Mutations at the interface of a minibinder and a NUDIX domain-containing protein

A tryptophan on a strand, flanked by both nonpolar and charged side chains, was the most distinctive residue of the site on the target, a NUDIX domain-containing protein from Pseudomonadota. All structures and changes in binding described here were computed, not measured.

Target sequence: MKLIIELGRRIQNLGRRAVRAKTVGVRALVFDSDNRVLLVKHTYREGWHTPGGAVNNGETPIDAVRREVLEETGVTLDDNIDLFAVYLNKWRNLDDFPILYVAKNQEGDVATNDRYEIAEVGWFLLDSLPEDTTQKTRRRIEEYLGNQAVSNTW

Starting binder, 75 residues: PTPEQLKAKLEMLQILAVLQPLVKKAAGEAMDELIKEAAQESGHLKKHRKQARKEFLEGIDEEFEAAMQQVINAN

Predicted complex (target, then binder):
Amino acid sequence: MKLIIELGRRIQNLGRRAVRAKTVGVRALVFDSDNRVLLVKHTYREGWHTPGGAVNNGETPIDAVRREVLEETGVTLDDNIDLFAVYLNKWRNLDDFPILYVAKNQEGDVATNDRYEIAEVGWFLLDSLPEDTTQKTRRRIEEYLGNQAVSNTW
Amino acid sequence: PTPEQLKAKLEMLQILAVLQPLVKKAAGEAMDELIKEAAQESGHLKKHRKQARKEFLEGIDEEFEAAMQQVINAN
């Protein structure tokens, strides 16, 4: 009986760690010289979002963002890329840390090599964003443009 | 060890053997729901929660193995 109670406590601890593990992701605001932003629409969720993804083991965040943008959109980022901010994204009491990069004066025809997860890719004029562009995406654009203070939260 | 002590050990090992797959099934299903919801938030959260599921289930196996060994070694 005491063994079962202690085993139960150890398993609960494992479960708590499994749902509370901190995560890191990368995102990019990618602009061309014509005041357009590069957005993606996923097959598994609604709305237009910034491109991005996970940081692989042994990969720097900036290498991860270059890889994810290329994979999701077909755009190869040049050296005109800067770290913008790191945020806390609290989702269901999980700590997630998106790292946002800004890449300016980029170019390239869009195509995805990740057709399983990416339904559409596009360049959009900042004054004509798709109606279903998510509020989080709009907020990041406004923060970059200086129309809102940069938040500590995603 | 007395015959009664050996019987108690065997019964506890049988209980652990029945519980392990049930606990893993419940844990896996709970993590599957979290993975489904994480995918709505982002692809990288989905990927991280799938890895966390794998590690959670492996940890459960490790805890059951340790508990079984503790029963075997007890007097």

The binder's two helices met a largely nonpolar target helix, while the residues near their connecting loop reached the target's strands and loops. Each step mutated the best design so far, called the template.

In step 1, R49Y/I60Y in the second helix moved predicted binding essentially nowhere, and the template was kept. Binder Arg49 had hydrogen-bonded to the backbone of target Ala18, whereas Tyr49 lay against target Val19, Trp91 and Leu94. Position 60 still touched target Ile11. The first helix lost contacts with target Ile11, Ala18 and Val19, possibly offsetting the new packing.

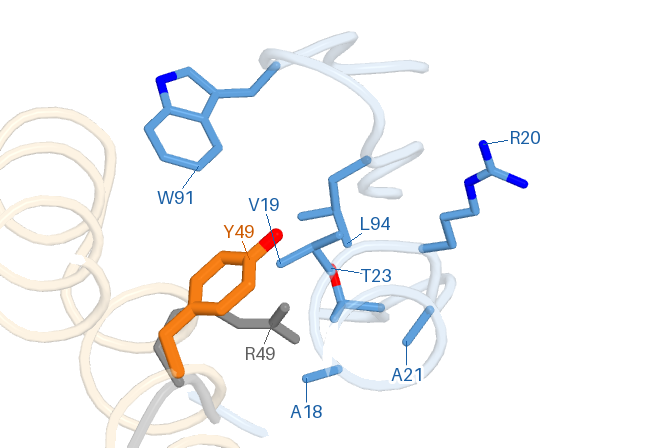
R49Y near target Ala18, Val19, Trp91 and Leu94, with the old side chain gray, the new one orange and target residues blue. Dashes in these pictures mark polar contacts in a single prediction; the description keeps to bonds found in a majority of the models.

Step 2 placed E37D in the first helix; predicted affinity increased, and the variant became the template. The shorter acid kept the salt bridge to target Arg92 and also touched target Trp91. Binder Arg49 gained contact with that tryptophan as binder Leu34 lost it. Rearranged packing around the ring may have outweighed the loss of hydrogen bonds to the target backbone at Ala18 and Val24.

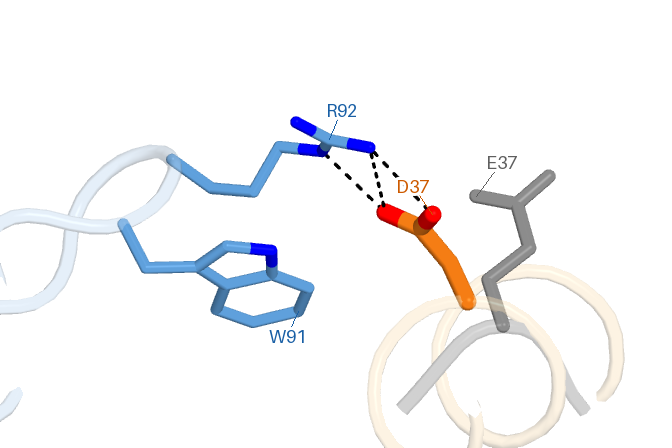
E37D beside target Trp91 and Arg92.

In step 3, the E41Y/S42D variant's predicted engagement with the target faded, and it was dropped. Binder Tyr41 preserved the glutamate's hydrogen bonds but not its salt bridge to target Lys136. In the binder's loop, Ser42 had only grazed the target; Asp42 paired with target Arg27 but approached target Asp96. The lost bridge, repulsion between the acids, or both could have been responsible.

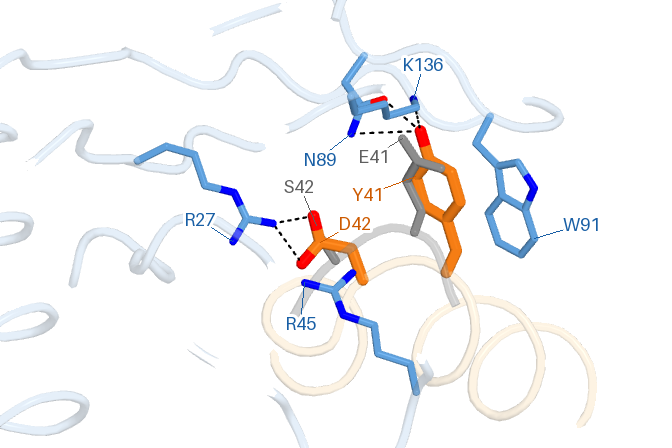
E41Y/S42D among target Arg27, Arg45, Asn89, Trp91 and Lys136.

The change in step 4 was D61S, and the modelled hold on the target was neither tighter nor looser. Neither side chain made lasting target contact from this second-helix position, and the template stood.

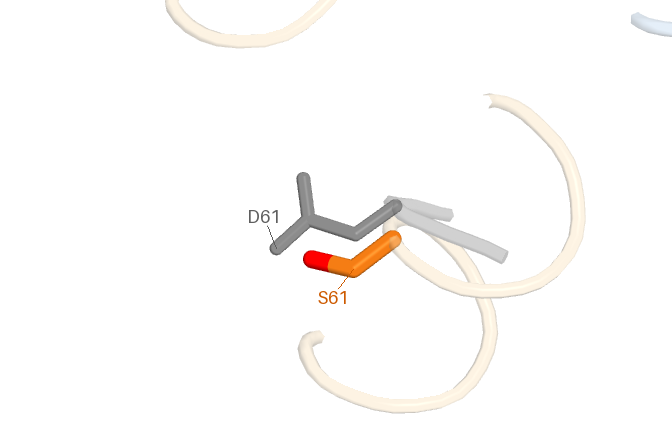
D61S, with no target residue near enough to draw.

In step 5, V23T/R49M pushed predicted binding upward, and both mutations joined E37D in the template. Binder Thr23, in the first helix, touched target Ile11 as valine had. Binder Met49 kept the arginine's contact with target Trp91, and binder Leu34 gained one with target Arg92. A flexible, uncharged chain may have suited the tryptophan's surroundings better, but neither mutation was tested alone.

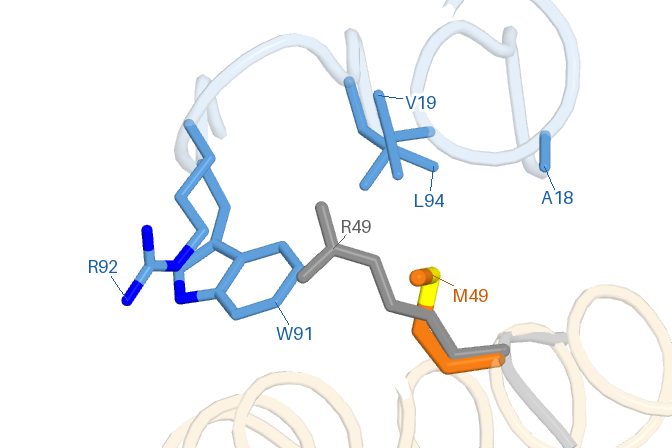
R49M near target Val19, Trp91, Arg92 and Leu94.

Step 6 placed L45F early in the second helix; predicted affinity decreased sharply, and the template was kept. The leucine had rested on target Thr23, Trp91 and Asp96, and phenylalanine exchanged the first of these for target Leu94. Binder Glu41 lost its hydrogen bond to target Asn89, and binder Lys46 its salt bridge to target Glu117, suggesting that the larger ring displaced its neighbors.

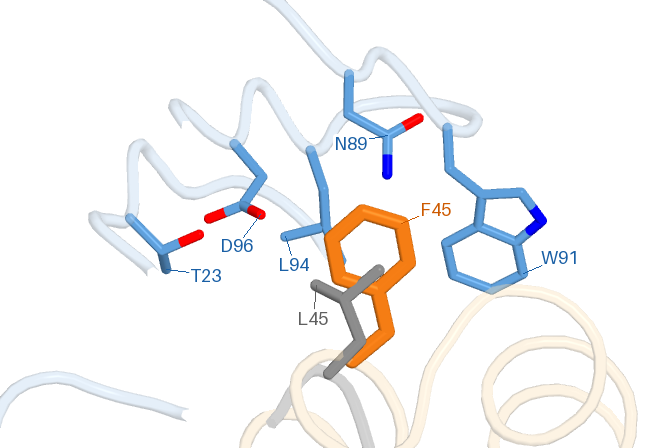
L45F among target Thr23, Asn89, Trp91, Leu94 and Asp96.

In step 7, the S42P/M49V variant's predicted engagement faded greatly, and it was discarded. Binder Pro42, like serine, only brushed the target, and binder Val49 still reached target Trp91. However, binder Ala39 and Gln40 let go of target Tyr44, and the salt bridge to target Lys136 disappeared. Proline may have distorted the loop, although valine, a poorer helix former than methionine, could also have contributed.

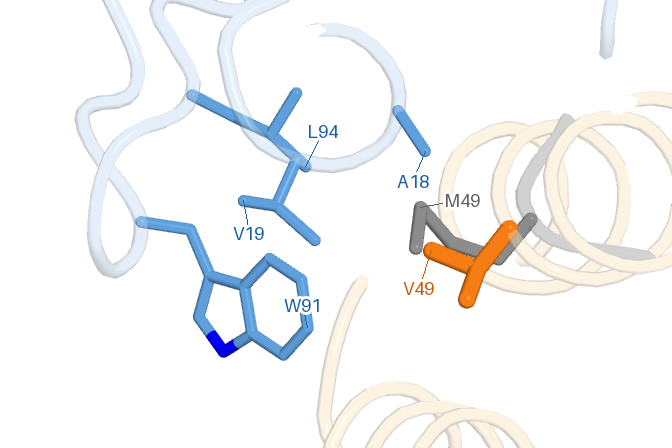
M49V near target Ala18, Val19, Trp91 and Leu94.

Step 8 introduced G28A/E62Q, one mutation in each helix, with little effect on the computed hold. Neither position engaged the target steadily before or after, and the pair was not retained.

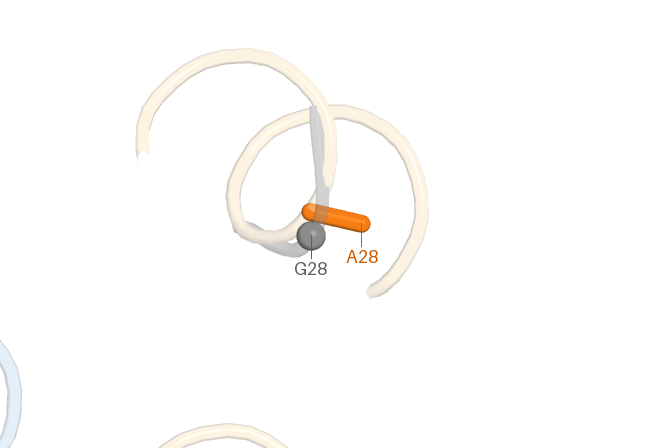
G28A, with no target residue within drawing range.

In step 9, G59A left predicted binding essentially where it was, and the template stood. The glycine, in the second helix, had scarcely reached target Leu14; both the new methyl group and binder Glu63 now rested against it. This small addition apparently counted for little.

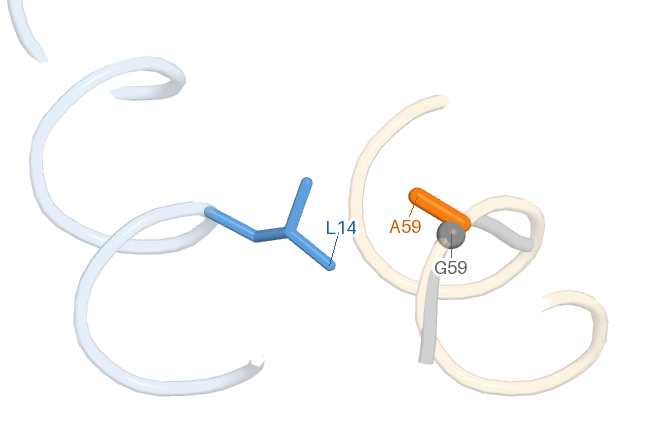
G59A beside target Leu14.

Step 10 placed L19Y/E41G in the first helix; predicted affinity fell far below that of the template, which was kept. Position 19 lost only a glancing contact with target Ile4. Binder Gly41 retained the backbone hydrogen bond to target Arg45 but had no side chain for target Asn89, Trp91 or Lys136. That loss was the likelier cause, though it was not isolated.

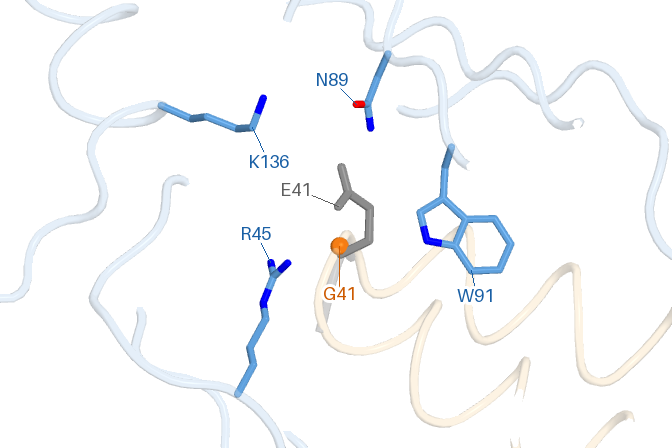
E41G among target Arg45, Asn89, Trp91 and Lys136.

In step 11, the A52F variant's predicted engagement remained steady, and it was not adopted. The alanine, in the second helix, had just skimmed target Ala18, whereas the ring covered target Gly15, Arg17 and Ala18. Binder Phe56 meanwhile lost target Ala18 and gained target Ile11, so packing may have been redistributed more than improved.

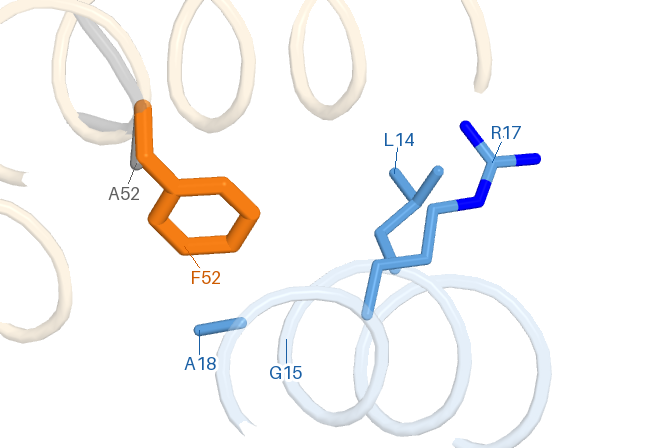
A52F beside target Leu14, Gly15, Arg17 and Ala18.

The change in step 12 was H48F, and the modelled hold was about the same, leaving the template in place. The second-helix histidine had touched target Thr23, and phenylalanine added target Ala21 and Leu94. The contacts did not explain why the broader packing brought no gain.

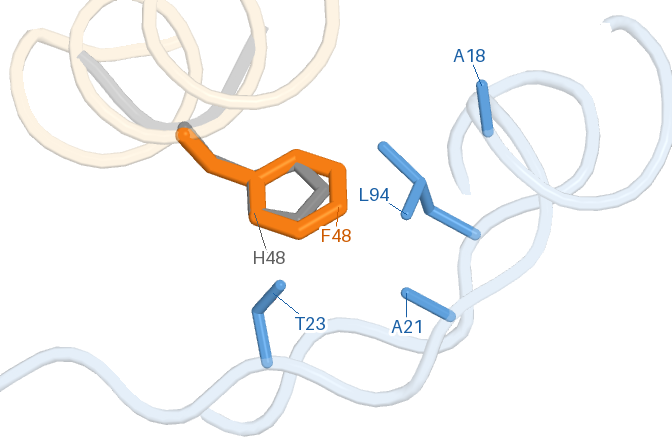
H48F near target Ala18, Ala21, Thr23 and Leu94.

In step 13, A38Y pushed predicted binding steeply downward and was rejected. The first-helix alanine had sat against target Trp91, and tyrosine extended to target Arg92 and Leu94 as well. Binder Met49 lost its contact with the tryptophan and binder Leu34 its contact with the arginine, suggesting that the ring crowded a space already well filled.

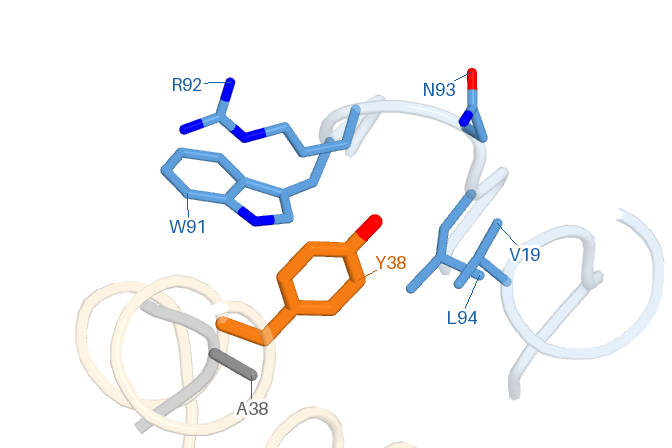
A38Y among target Val19, Trp91, Arg92 and Leu94.

Step 14 placed E41D/I60F on the binder; predicted affinity decreased greatly, and the template was kept. Binder Asp41 held the glutamate's hydrogen bonds but no longer bridged to target Lys136 and lay near the like-charged target Asp96. Binder Phe60 still met target Ile11, while binder Thr23 lost that contact. A misplaced charge, crowding along the target helix, or both may have been the cause.

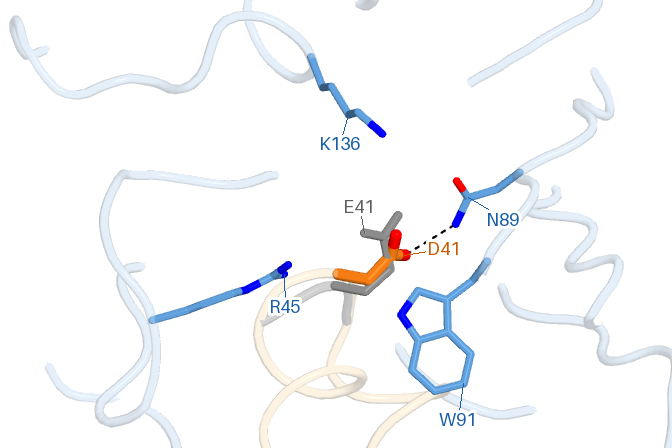
E41D among target Arg45, Asn89, Trp91 and Lys136.

In step 15, the E63R variant's predicted engagement held level, and it was not carried forward. The second-helix glutamate had lain against target Arg10. Arginine added target Leu7 and Leu14 but came near target Arg17, so repulsion may have cancelled the extra packing.

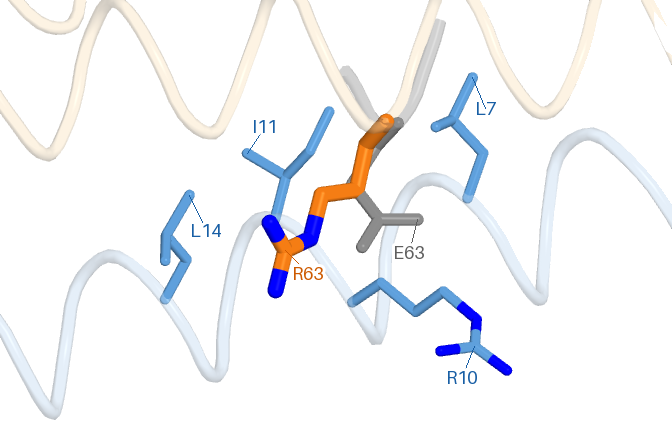
E63R beside target Leu7, Arg10, Ile11 and Leu14.

The change in step 16 was A38K/M49F, and the modelled hold was much looser, so the template stood. Binder Lys38 still touched target Trp91, but position 49 left that ring for target Val19 and Leu94. The salt bridge to target Arg92 and the hydrogen bond to target Asn89 were lost. Bulk at either position, or the new positive charge near the arginine, may have upset this cluster.

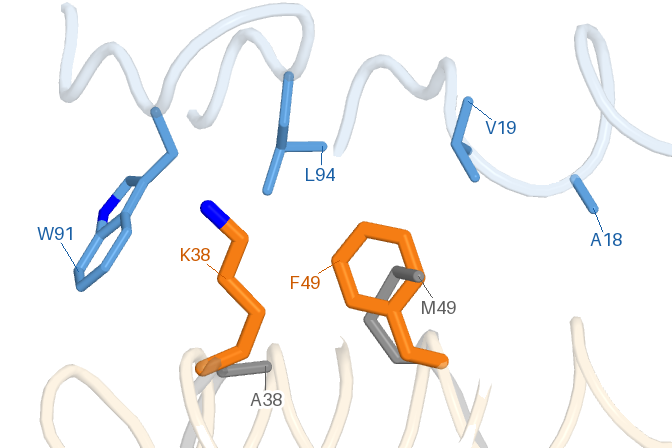
A38K/M49F near target Ala18, Val19, Trp91 and Leu94.

In step 17, M12V/H44D drove predicted binding far downward and was rejected. Binder Met12, in the first helix, had covered target Leu3 and Ile4, whereas valine only grazed the former. Binder His44, in the second helix, had lain on target Gly25, Gly53 and Ala54 and hydrogen-bonded to target Asp96. Aspartate gained a salt bridge to target Arg27 but traded that hydrogen bond for a close approach of like charges. Either mutation could have accounted for the decline.

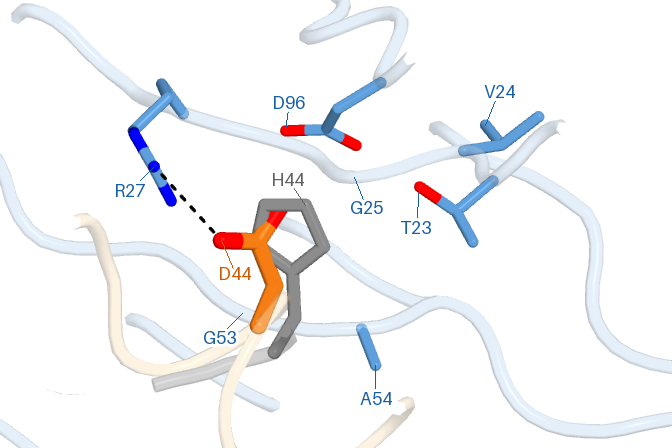
H44D among target Gly25, Arg27, Gly53, Ala54 and Asp96.

The best design overall carried V23T/E37D/R49M. It was predicted to bind far better than the starting binder, and its interface was modelled with confidence.

Final sequence: PTPEQLKAKLEMLQILAVLQPLTKKAAGEAMDELIKDAAQESGHLKKHMKQARKEFLEGIDEEFEAAMQQVINAN

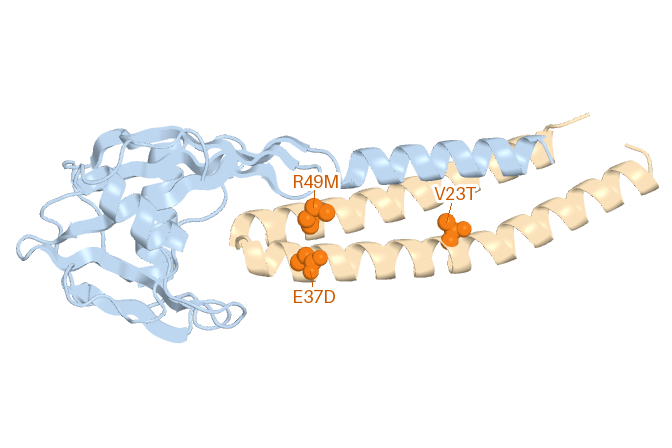
The final complex, with the target pale blue, the binder pale orange and the V23T/E37D/R49M side chains as orange spheres.

Taken together, the predictions favored a close, uncrowded fit around target Trp91: a small alanine at binder position 38, leucine at 45, and a short acid at 37 paired with target Arg92. Methionine at 49 was favored in combination with threonine at 23. On the evidence of paired mutations only, they also favored binder Glu41, long enough to reach target Lys136, along with Ser42 in the binder's loop and His44 facing target Asp96. Binder Met12, Phe56, Ile60 and Phe64 provided nonpolar cover for the target helix, where extra packing from positions 52, 59 or 63 brought no predicted gain. The changes to avoid, by these predictions, were bulky rings at 38 or 45 and, less certainly, acids near target Asp96, proline in the loop and loss of the salt bridge to target Lys136.